Researcher: The target is a protein annotated as containing a domain like the C-terminal domain of the HindI type I restriction enzyme's endonuclease subunit. The binder is a helical minibinder of 92 residues.

Target sequence: MRQASERGEALGLSDDEVAFYDALETNDSAVKVLGDEALRAIARELVATVRANVTIDWTVRENVRAQLRVLVKRILRKHGYPPDKQEKATRTVLEQAEMLSEQWAAA

Starting binder: SGRAFRILRGYLEELLRRVQGRDYTNRSLAEIARRMARVVRQALRTANEPDADTLRDILELVQIFLAQLADPDHDPTPEELEHSVRTMMSYV

The two are predicted to dock like this:
Amino acid sequence: MRQASERGEALGLSDDEVAFYDALETNDSAVKVLGDEALRAIARELVATVRANVTIDWTVRENVRAQLRVLVKRILRKHGYPPDKQEKATRTVLEQAEMLSEQWAAA
Amino acid sequence: SGRAFRILRGYLEELLRRVQGRDYTNRSLAEIARRMARVVRQALRTANEPDADTLRDILELVQIFLAQLADPDHDPTPEELEHSVRTMMSYV
Repeated sequence: MRQASERGEALGLSDDEVAFYDALETNDSAVKVLGDEALRAIARELVATVRANVTIDWTVRENVRAQLRVLVKRILRKHGYPPDKQEKATRTVLEQAEMLSEQWAAA
Repeated sequence: SGRAFRILRGYLEELLRRVQGRDYTNRSLAEIARRMARVVRQALRTANEPDADTLRDILELVQIFLAQLADPDHDPTPEELEHSVRTMMSYV
């Protein structure tokens, strides 16, 4: 049985939310521009959006993956993510979503 | 842009009715979706931000929906189609 990480408790985020927060934090200029609170809000909305929009087999269905890409781009844009970093961040989020969905299917 | 969004909403409501009522073929849904794409492209010729961003997202979702309907390897279930339609509705 998995427990919440110390990092998740420090940030007030679930393990899944921390995964998105950390994946996006690697964009150092985005953290400086957005601030910690906005990045936490993005991470929470990403988890909610991924859970609402993926099925067990989404990684093999191009249409579901493509729909998720559009939704992720909107989330990043809504929260003011730097335009010049949005394409890379979208790719990072989709890769992280794939990893998380595999964990959910294995559980 | 208000007129374009109203027209799109009408098409989306029709798609939802057909899917929920199981009263469709993939071809019939695609015909409606192609009309939606034409409305969106026309609206984009004169749209300003933020409407233009929303319309581009809708166009992308409509194109994804058309690809879903035409997928030779997977025939979408009514539940999958309803999800796609509701995703597009969230933009209108």

Where is the site?

Modeller: It is a mostly helical surface of the target, with V70 and L71 amid polar N53, N63 and Q67 and basic R61, K73, R74 and R77. The binder faces it with its third and fourth helices. Every structure and outcome here is a computed prediction, with no experiment behind it.

Researcher: Each mutant carries changes to the binder and is compared with the best design so far, initially the starting one. Is the binder improved by I64F+Y91F?

Modeller: It appears not; predicted binding worsens. The binder's I64, in helix 3, lies against the target's N63, A66 and Q67, and its Y91, in helix 4, against L71 and R74. One change adds a bulky ring and the other removes a hydroxyl, but the mutant has no reliable placement to show which matters.

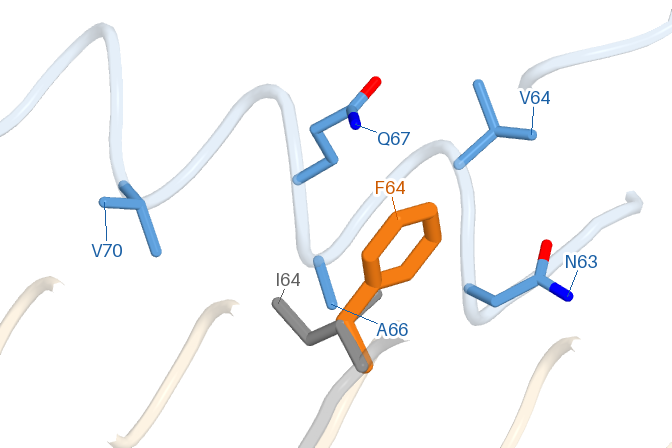
I64F near target N63, A66, Q67 and V70, with the old side chain gray, the new one orange and target residues blue. These views use one predicted model apiece and draw its polar contacts as dashes; some don't hold up in repeat predictions, and the text doesn't count them.

Researcher: If H74Y+S84A were the only difference, would binding remain the same?

Modeller: No, it is predicted to fall sharply. The binder's loop residue H74 hydrogen-bonds to target R61, and S84 in helix 4 to target Q67. Alanine cannot make that bond, and tyrosine puts its polar group farther out than histidine. Either could hurt, though the new arrangement is uncertain.

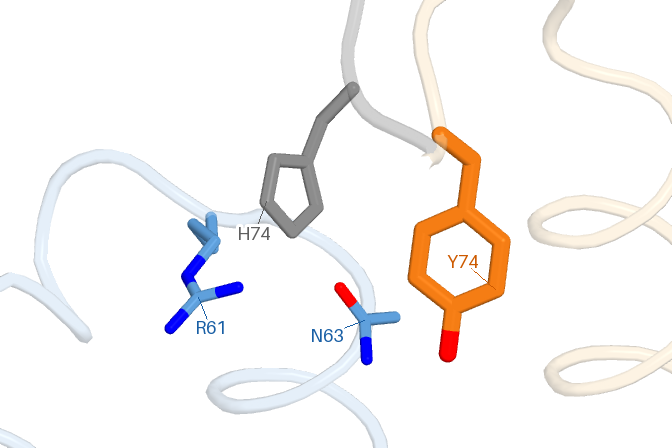
H74Y near target R61 and N63, with the mutant laid onto the earlier design's pose.

Researcher: What would you expect from D57E+H83W?

Modeller: Weaker binding, likely. The binder's D57 touches target V70 and forms a salt bridge with R77, while its H83 hydrogen-bonds to target N53. Glutamate keeps the charge but lengthens the reach, and tryptophan is much larger than histidine. Either may spoil the fit, but no dependable pose emerges.

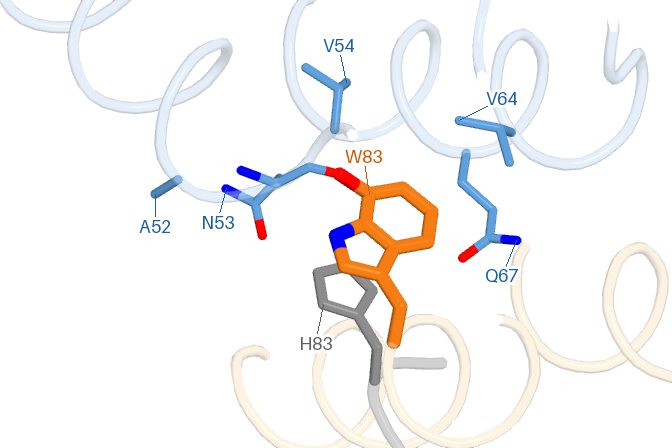
H83W near target A52, N53, V54, V64 and Q67.

Researcher: Is binding lower or higher after R35A?

Modeller: Lower, in the prediction, and the placement becomes doubtful. The binder's R35 sits in helix 2 with no lasting contact to the target, so the interface doesn't explain this.

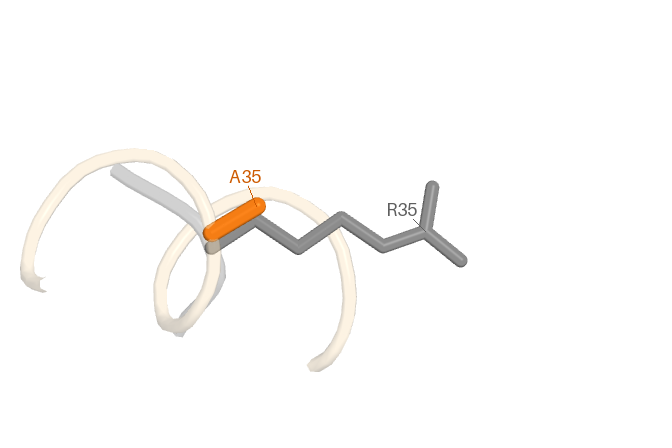
R35A, with no target residue close enough to be drawn.

Researcher: Does S90D+Y91K improve the binder?

Modeller: It appears not; predicted binding is far worse, with no trustworthy pose. The binder's S90 only grazes target R74. Aspartate could in principle pair with that arginine, but lysine replaces the ring covering target L71 and brings a positive charge beside R74. That is a plausible cause, though the changes aren't separated.

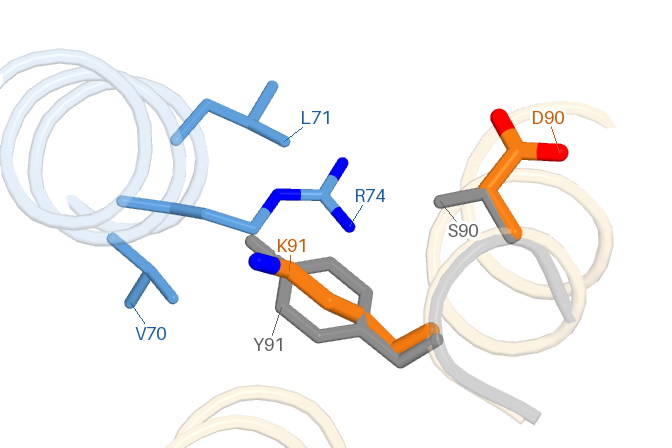
S90D+Y91K near target V70, L71 and R74, with the mutant laid onto the earlier design's pose.

Researcher: With I64V+S90V, would binding stay the same?

Modeller: No, it is expected to decrease. Valine at binder position 64 has one carbon fewer to offer target N63, A66 and Q67, and at 90 it removes a hydroxyl near target R74. The docking is too uncertain to apportion the loss.

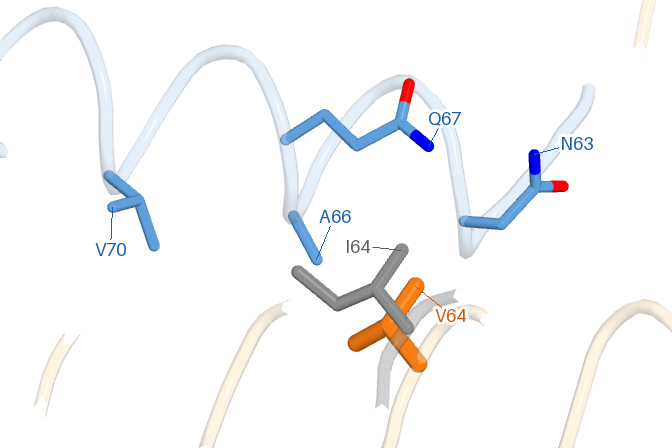
I64V near target N63, A66, Q67 and V70.

Researcher: What would you expect from I64Q alone?

Modeller: Much weaker binding, likely, and the model cannot place the binder with confidence. Although target N63 and Q67 are polar, this single change suggests that the binder needs nonpolar packing against them and A66. Glutamine's amide would be costly to bury without well-placed partners.

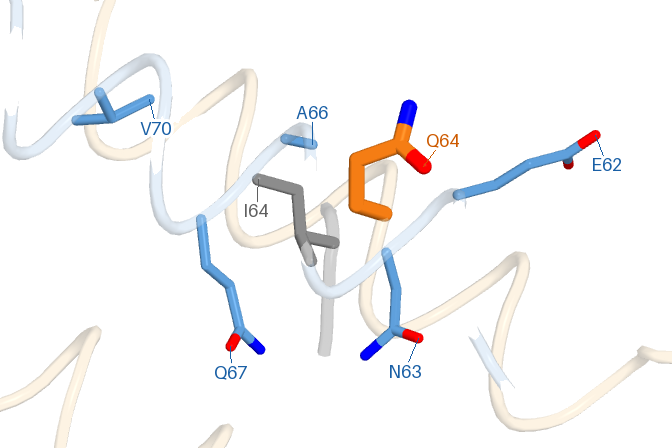
I64Q near target E62, N63, A66, Q67 and V70.

Researcher: Is binding lower or higher after S90T+Y91M?

Modeller: Higher, by prediction, so this becomes the best design so far. The binder's T90 makes no persistent contact, where serine brushed target R74. Its M91 rests against R74 but gives up tyrosine's contact with L71. Flexible methionine may settle more easily, but the contacts don't account for the gain, and neither change can be credited alone.

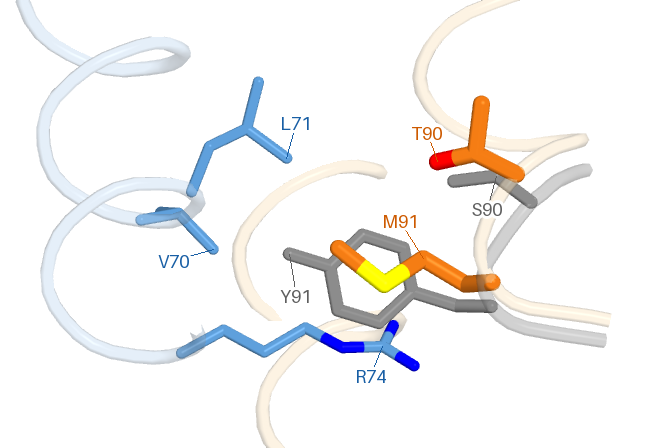
S90T+Y91M near target V70, L71 and R74.

Researcher: Is that design improved by E60M+M91H?

Modeller: It appears not; predicted binding drops steeply and the pose is unresolved. The binder's E60 touches target V70, and in the starting design it also pairs with K73. Methionine removes that charge, while histidine puts a shorter, more polar side chain where M91 meets target R74. Either could be responsible.

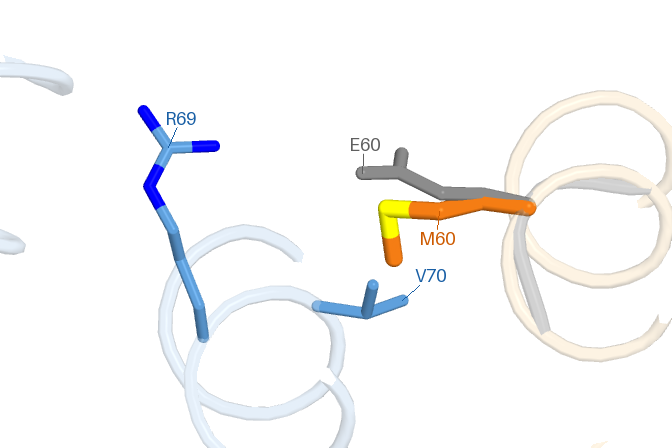
E60M near target R69 and V70, with the mutant laid onto the earlier design's pose.

Researcher: If I64M+M91F were the only difference, would binding be unchanged?

Modeller: No, it is predicted to decrease greatly. The binder's M64 keeps target A66 and Q67 but loses N63. Elsewhere contacts grow: F91 reaches target V70 and L71 as well as R74, binder E60 regains its salt bridge with K73, and T90 makes a backbone hydrogen bond with R74. Losing isoleucine's branched shape may outweigh all that, but the pair cannot prove it.

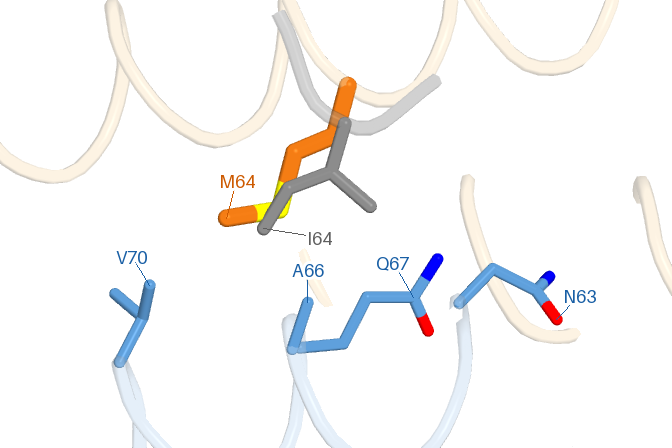
I64M near target N63, A66, Q67 and V70.

Researcher: What would you expect from D53N+T87I?

Modeller: Stronger binding, probably, and both changes carry forward. The binder's I87 touches target Q67 as well as L71, where threonine met only L71, and replacing a hydroxyl with hydrocarbon should suit a leucine neighbour. In helix 3, the binder's D53 by now scarcely reaches target R77, whereas asparagine lies against it. Either or both may contribute.

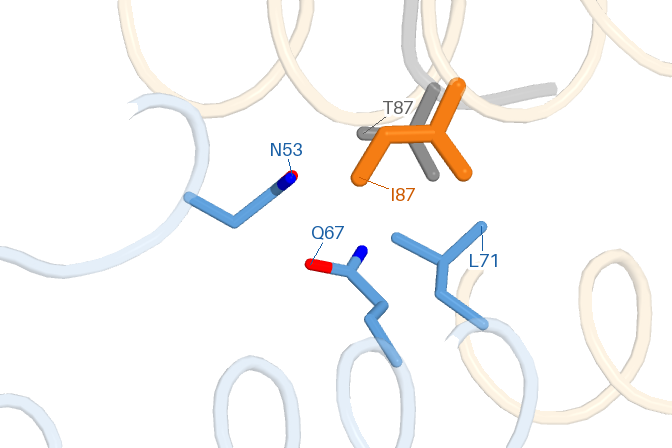
T87I near target N53, Q67 and L71.

Researcher: Is binding lower or higher after H83F+S84N?

Modeller: Far lower, the model predicts, without settling on a pose. The binder's H83 and S84 hydrogen-bond to target N53 and Q67 respectively. Phenylalanine cannot replace the first bond, and asparagine may be too large to reproduce the second.

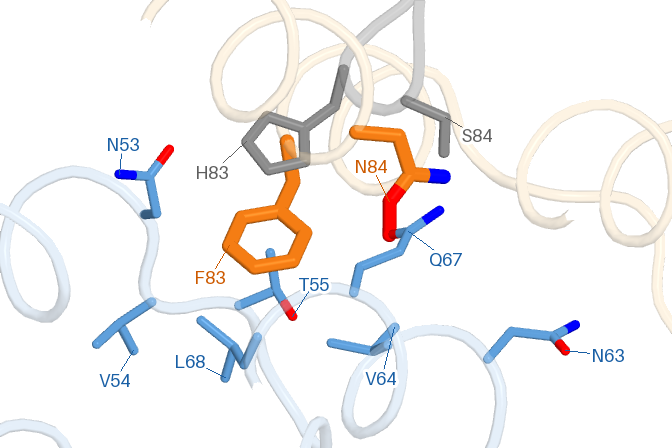
H83F+S84N near target N53, V54, V64, Q67 and L68.

Researcher: Is the binder improved by L61S+M91Y?

Modeller: It appears not; predicted binding is much worse, and the placement is unreliable. The binder's L61, in helix 3, covers target Q67 and V70, which small, polar serine could hardly do. Tyrosine restores the starting residue opposite target R74. I suspect the lost leucine, but the tyrosine may share the cost.

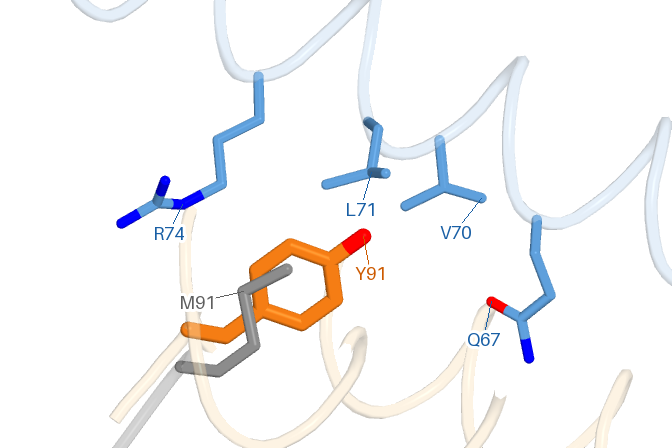
M91Y near target Q67, V70, L71 and R74.

Researcher: If M91F were the only difference, would binding remain the same?

Modeller: No, it is predicted to increase, making this the best design so far. Methionine touches only target R74, whereas phenylalanine spans V70, L71 and R74, and the binder's T90 now hydrogen-bonds to R74, including through the backbone. The ring seems to suit the nonpolar patch formed by valine, leucine and the arginine's carbon chain. This also points to position 64 in the losses with I64F+Y91F and I64M+M91F, although their backgrounds differ.

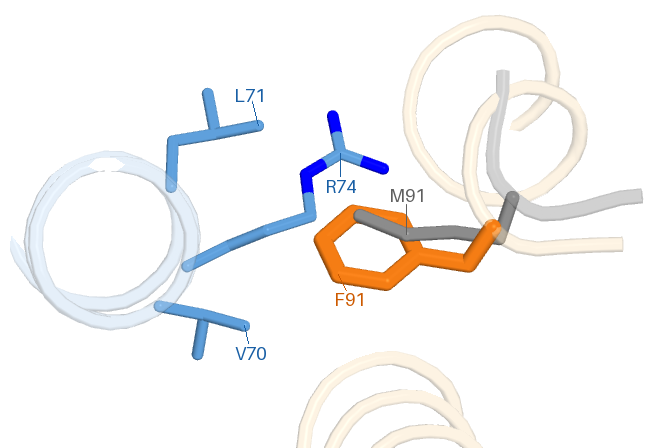
M91F near target V70, L71 and R74.

Researcher: What would you expect from I87V+F91W?

Modeller: Weaker binding, likely. The binder's V87 only skims target N53 and L71, where isoleucine sat firmly against Q67 and L71. Its W91 meets the same target residues as phenylalanine, so the larger ring finds no new partner. Thinner packing at 87 is the visible loss, though tryptophan may also fit less well.

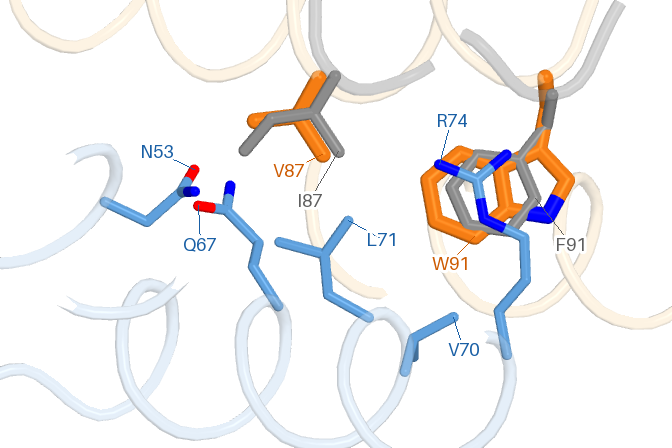
I87V+F91W near target N53, Q67, V70, L71 and R74.

Researcher: Is binding lower or higher after L61V+H83F?

Modeller: Much lower, as modelled, and the binder shifts. Its V61 still touches target V70 but trades packing against Q67 for a backbone hydrogen bond. Its F83 lies against target N53, W58 and V64, without histidine's hydrogen bond. The bonds from binder S84 to target Q67 and from T90 to R74 also vanish. The new nonpolar contacts seem a poor exchange for the original alignment.

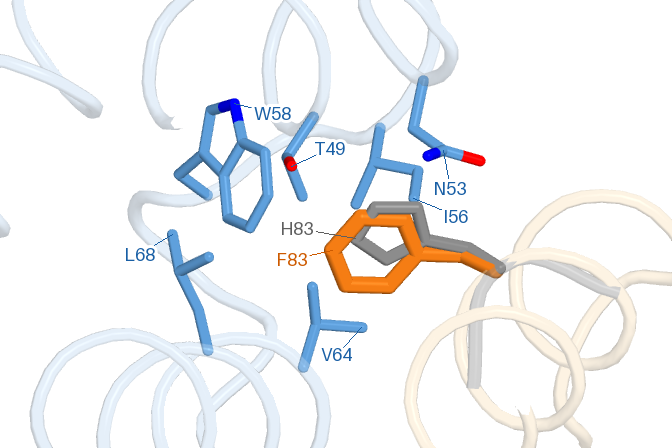
H83F near target N53, I56, W58, V64 and L68, with the old binder laid onto the new pose.

Researcher: Does V85I improve the binder?

Modeller: It appears not; predicted binding hardly changes, so valine stays. Position 85 is in the binder's helix 4, but neither side chain engages the target consistently. Binder H74 picks up contact with target R61, to no evident benefit.

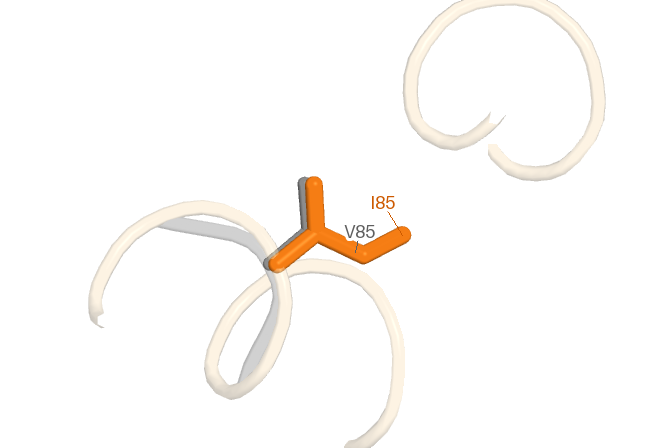
V85I, with no target residue close enough to be drawn.

Researcher: With E31A+D75P, would binding remain the same?

Modeller: Yes, about the same in the prediction, and the pair is not kept. The binder's E31 is in helix 2 and its D75 in a loop. Neither position holds a contact with the target before or after, which may be why losing both charges matters little.

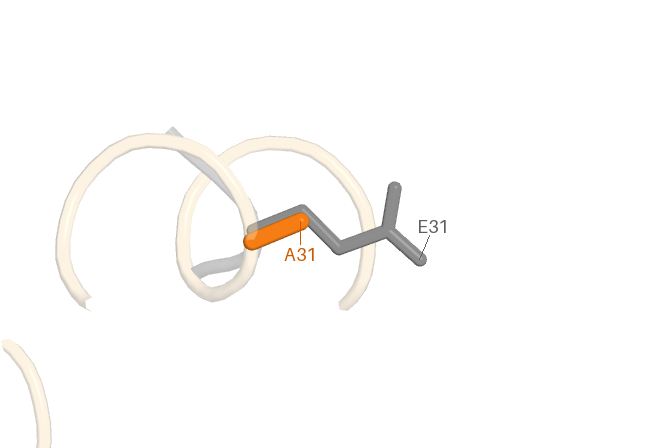
E31A, with no target residue close enough to be drawn.

Researcher: What would you expect from S84Y?

Modeller: Much weaker binding, likely. The binder's Y84 leans on target Q67 but loses serine's hydrogen bond to it, and a regained contact between binder H74 and target R61 doesn't compensate. Along with the mutants carrying alanine or asparagine here, this suggests the position needs a small side chain with a closely placed hydroxyl.

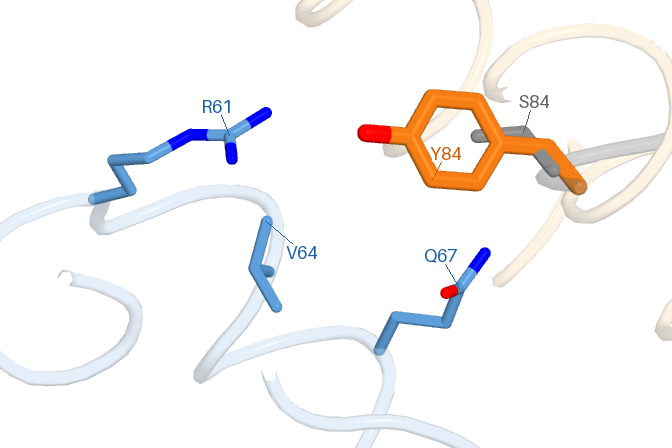
S84Y near target R61, V64 and Q67.

Researcher: Which design is best overall?

Modeller: The one carrying D53N+T87I+S90T+Y91F relative to the start. It is predicted to bind far better than the starting design, with a confidently modelled interface.

Final binder: SGRAFRILRGYLEELLRRVQGRDYTNRSLAEIARRMARVVRQALRTANEPDANTLRDILELVQIFLAQLADPDHDPTPEELEHSVRIMMTFV

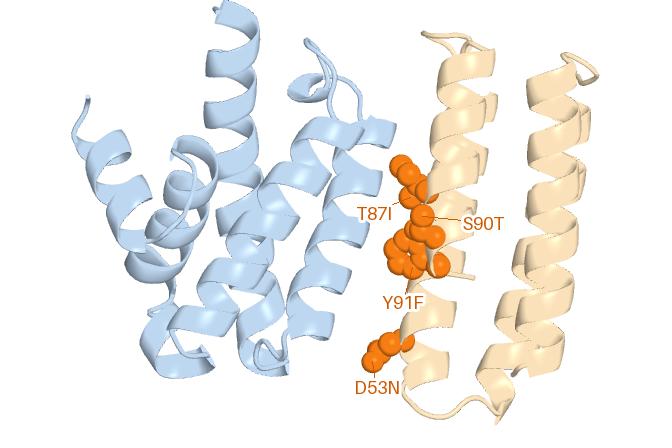
The whole final complex, with the target pale blue, the binder pale orange and side chains that differ from the start as orange spheres.

Researcher: So what does this target want from a binder?

Modeller: The predictions favor a closely fitted nonpolar centre. On the binder, that means L61 against target Q67 and V70, I64 against N63, A66 and Q67, I87 against Q67 and L71, and F91 across V70, L71 and R74.

Around it they favor hydrogen bonds from binder H83 to target N53, S84 to Q67 and T90 to R74. Acidic binder residues meet the target's arginines, D57 pairing with R77 and E80 with R61, though E80 is never varied. Binder N53, E60 and Q68 add contacts with target R77, V70 and N63 respectively.

The predictions argue most directly against glutamine at binder position 64 and tyrosine at 84, each tried alone. Paired changes also caution against other replacements for I64, smaller side chains at 61 or 87, phenylalanine or tryptophan at 83, and lysine or histidine at 91. Changes away from the interface bring no predicted gain, and R35A suggests they can still cost something.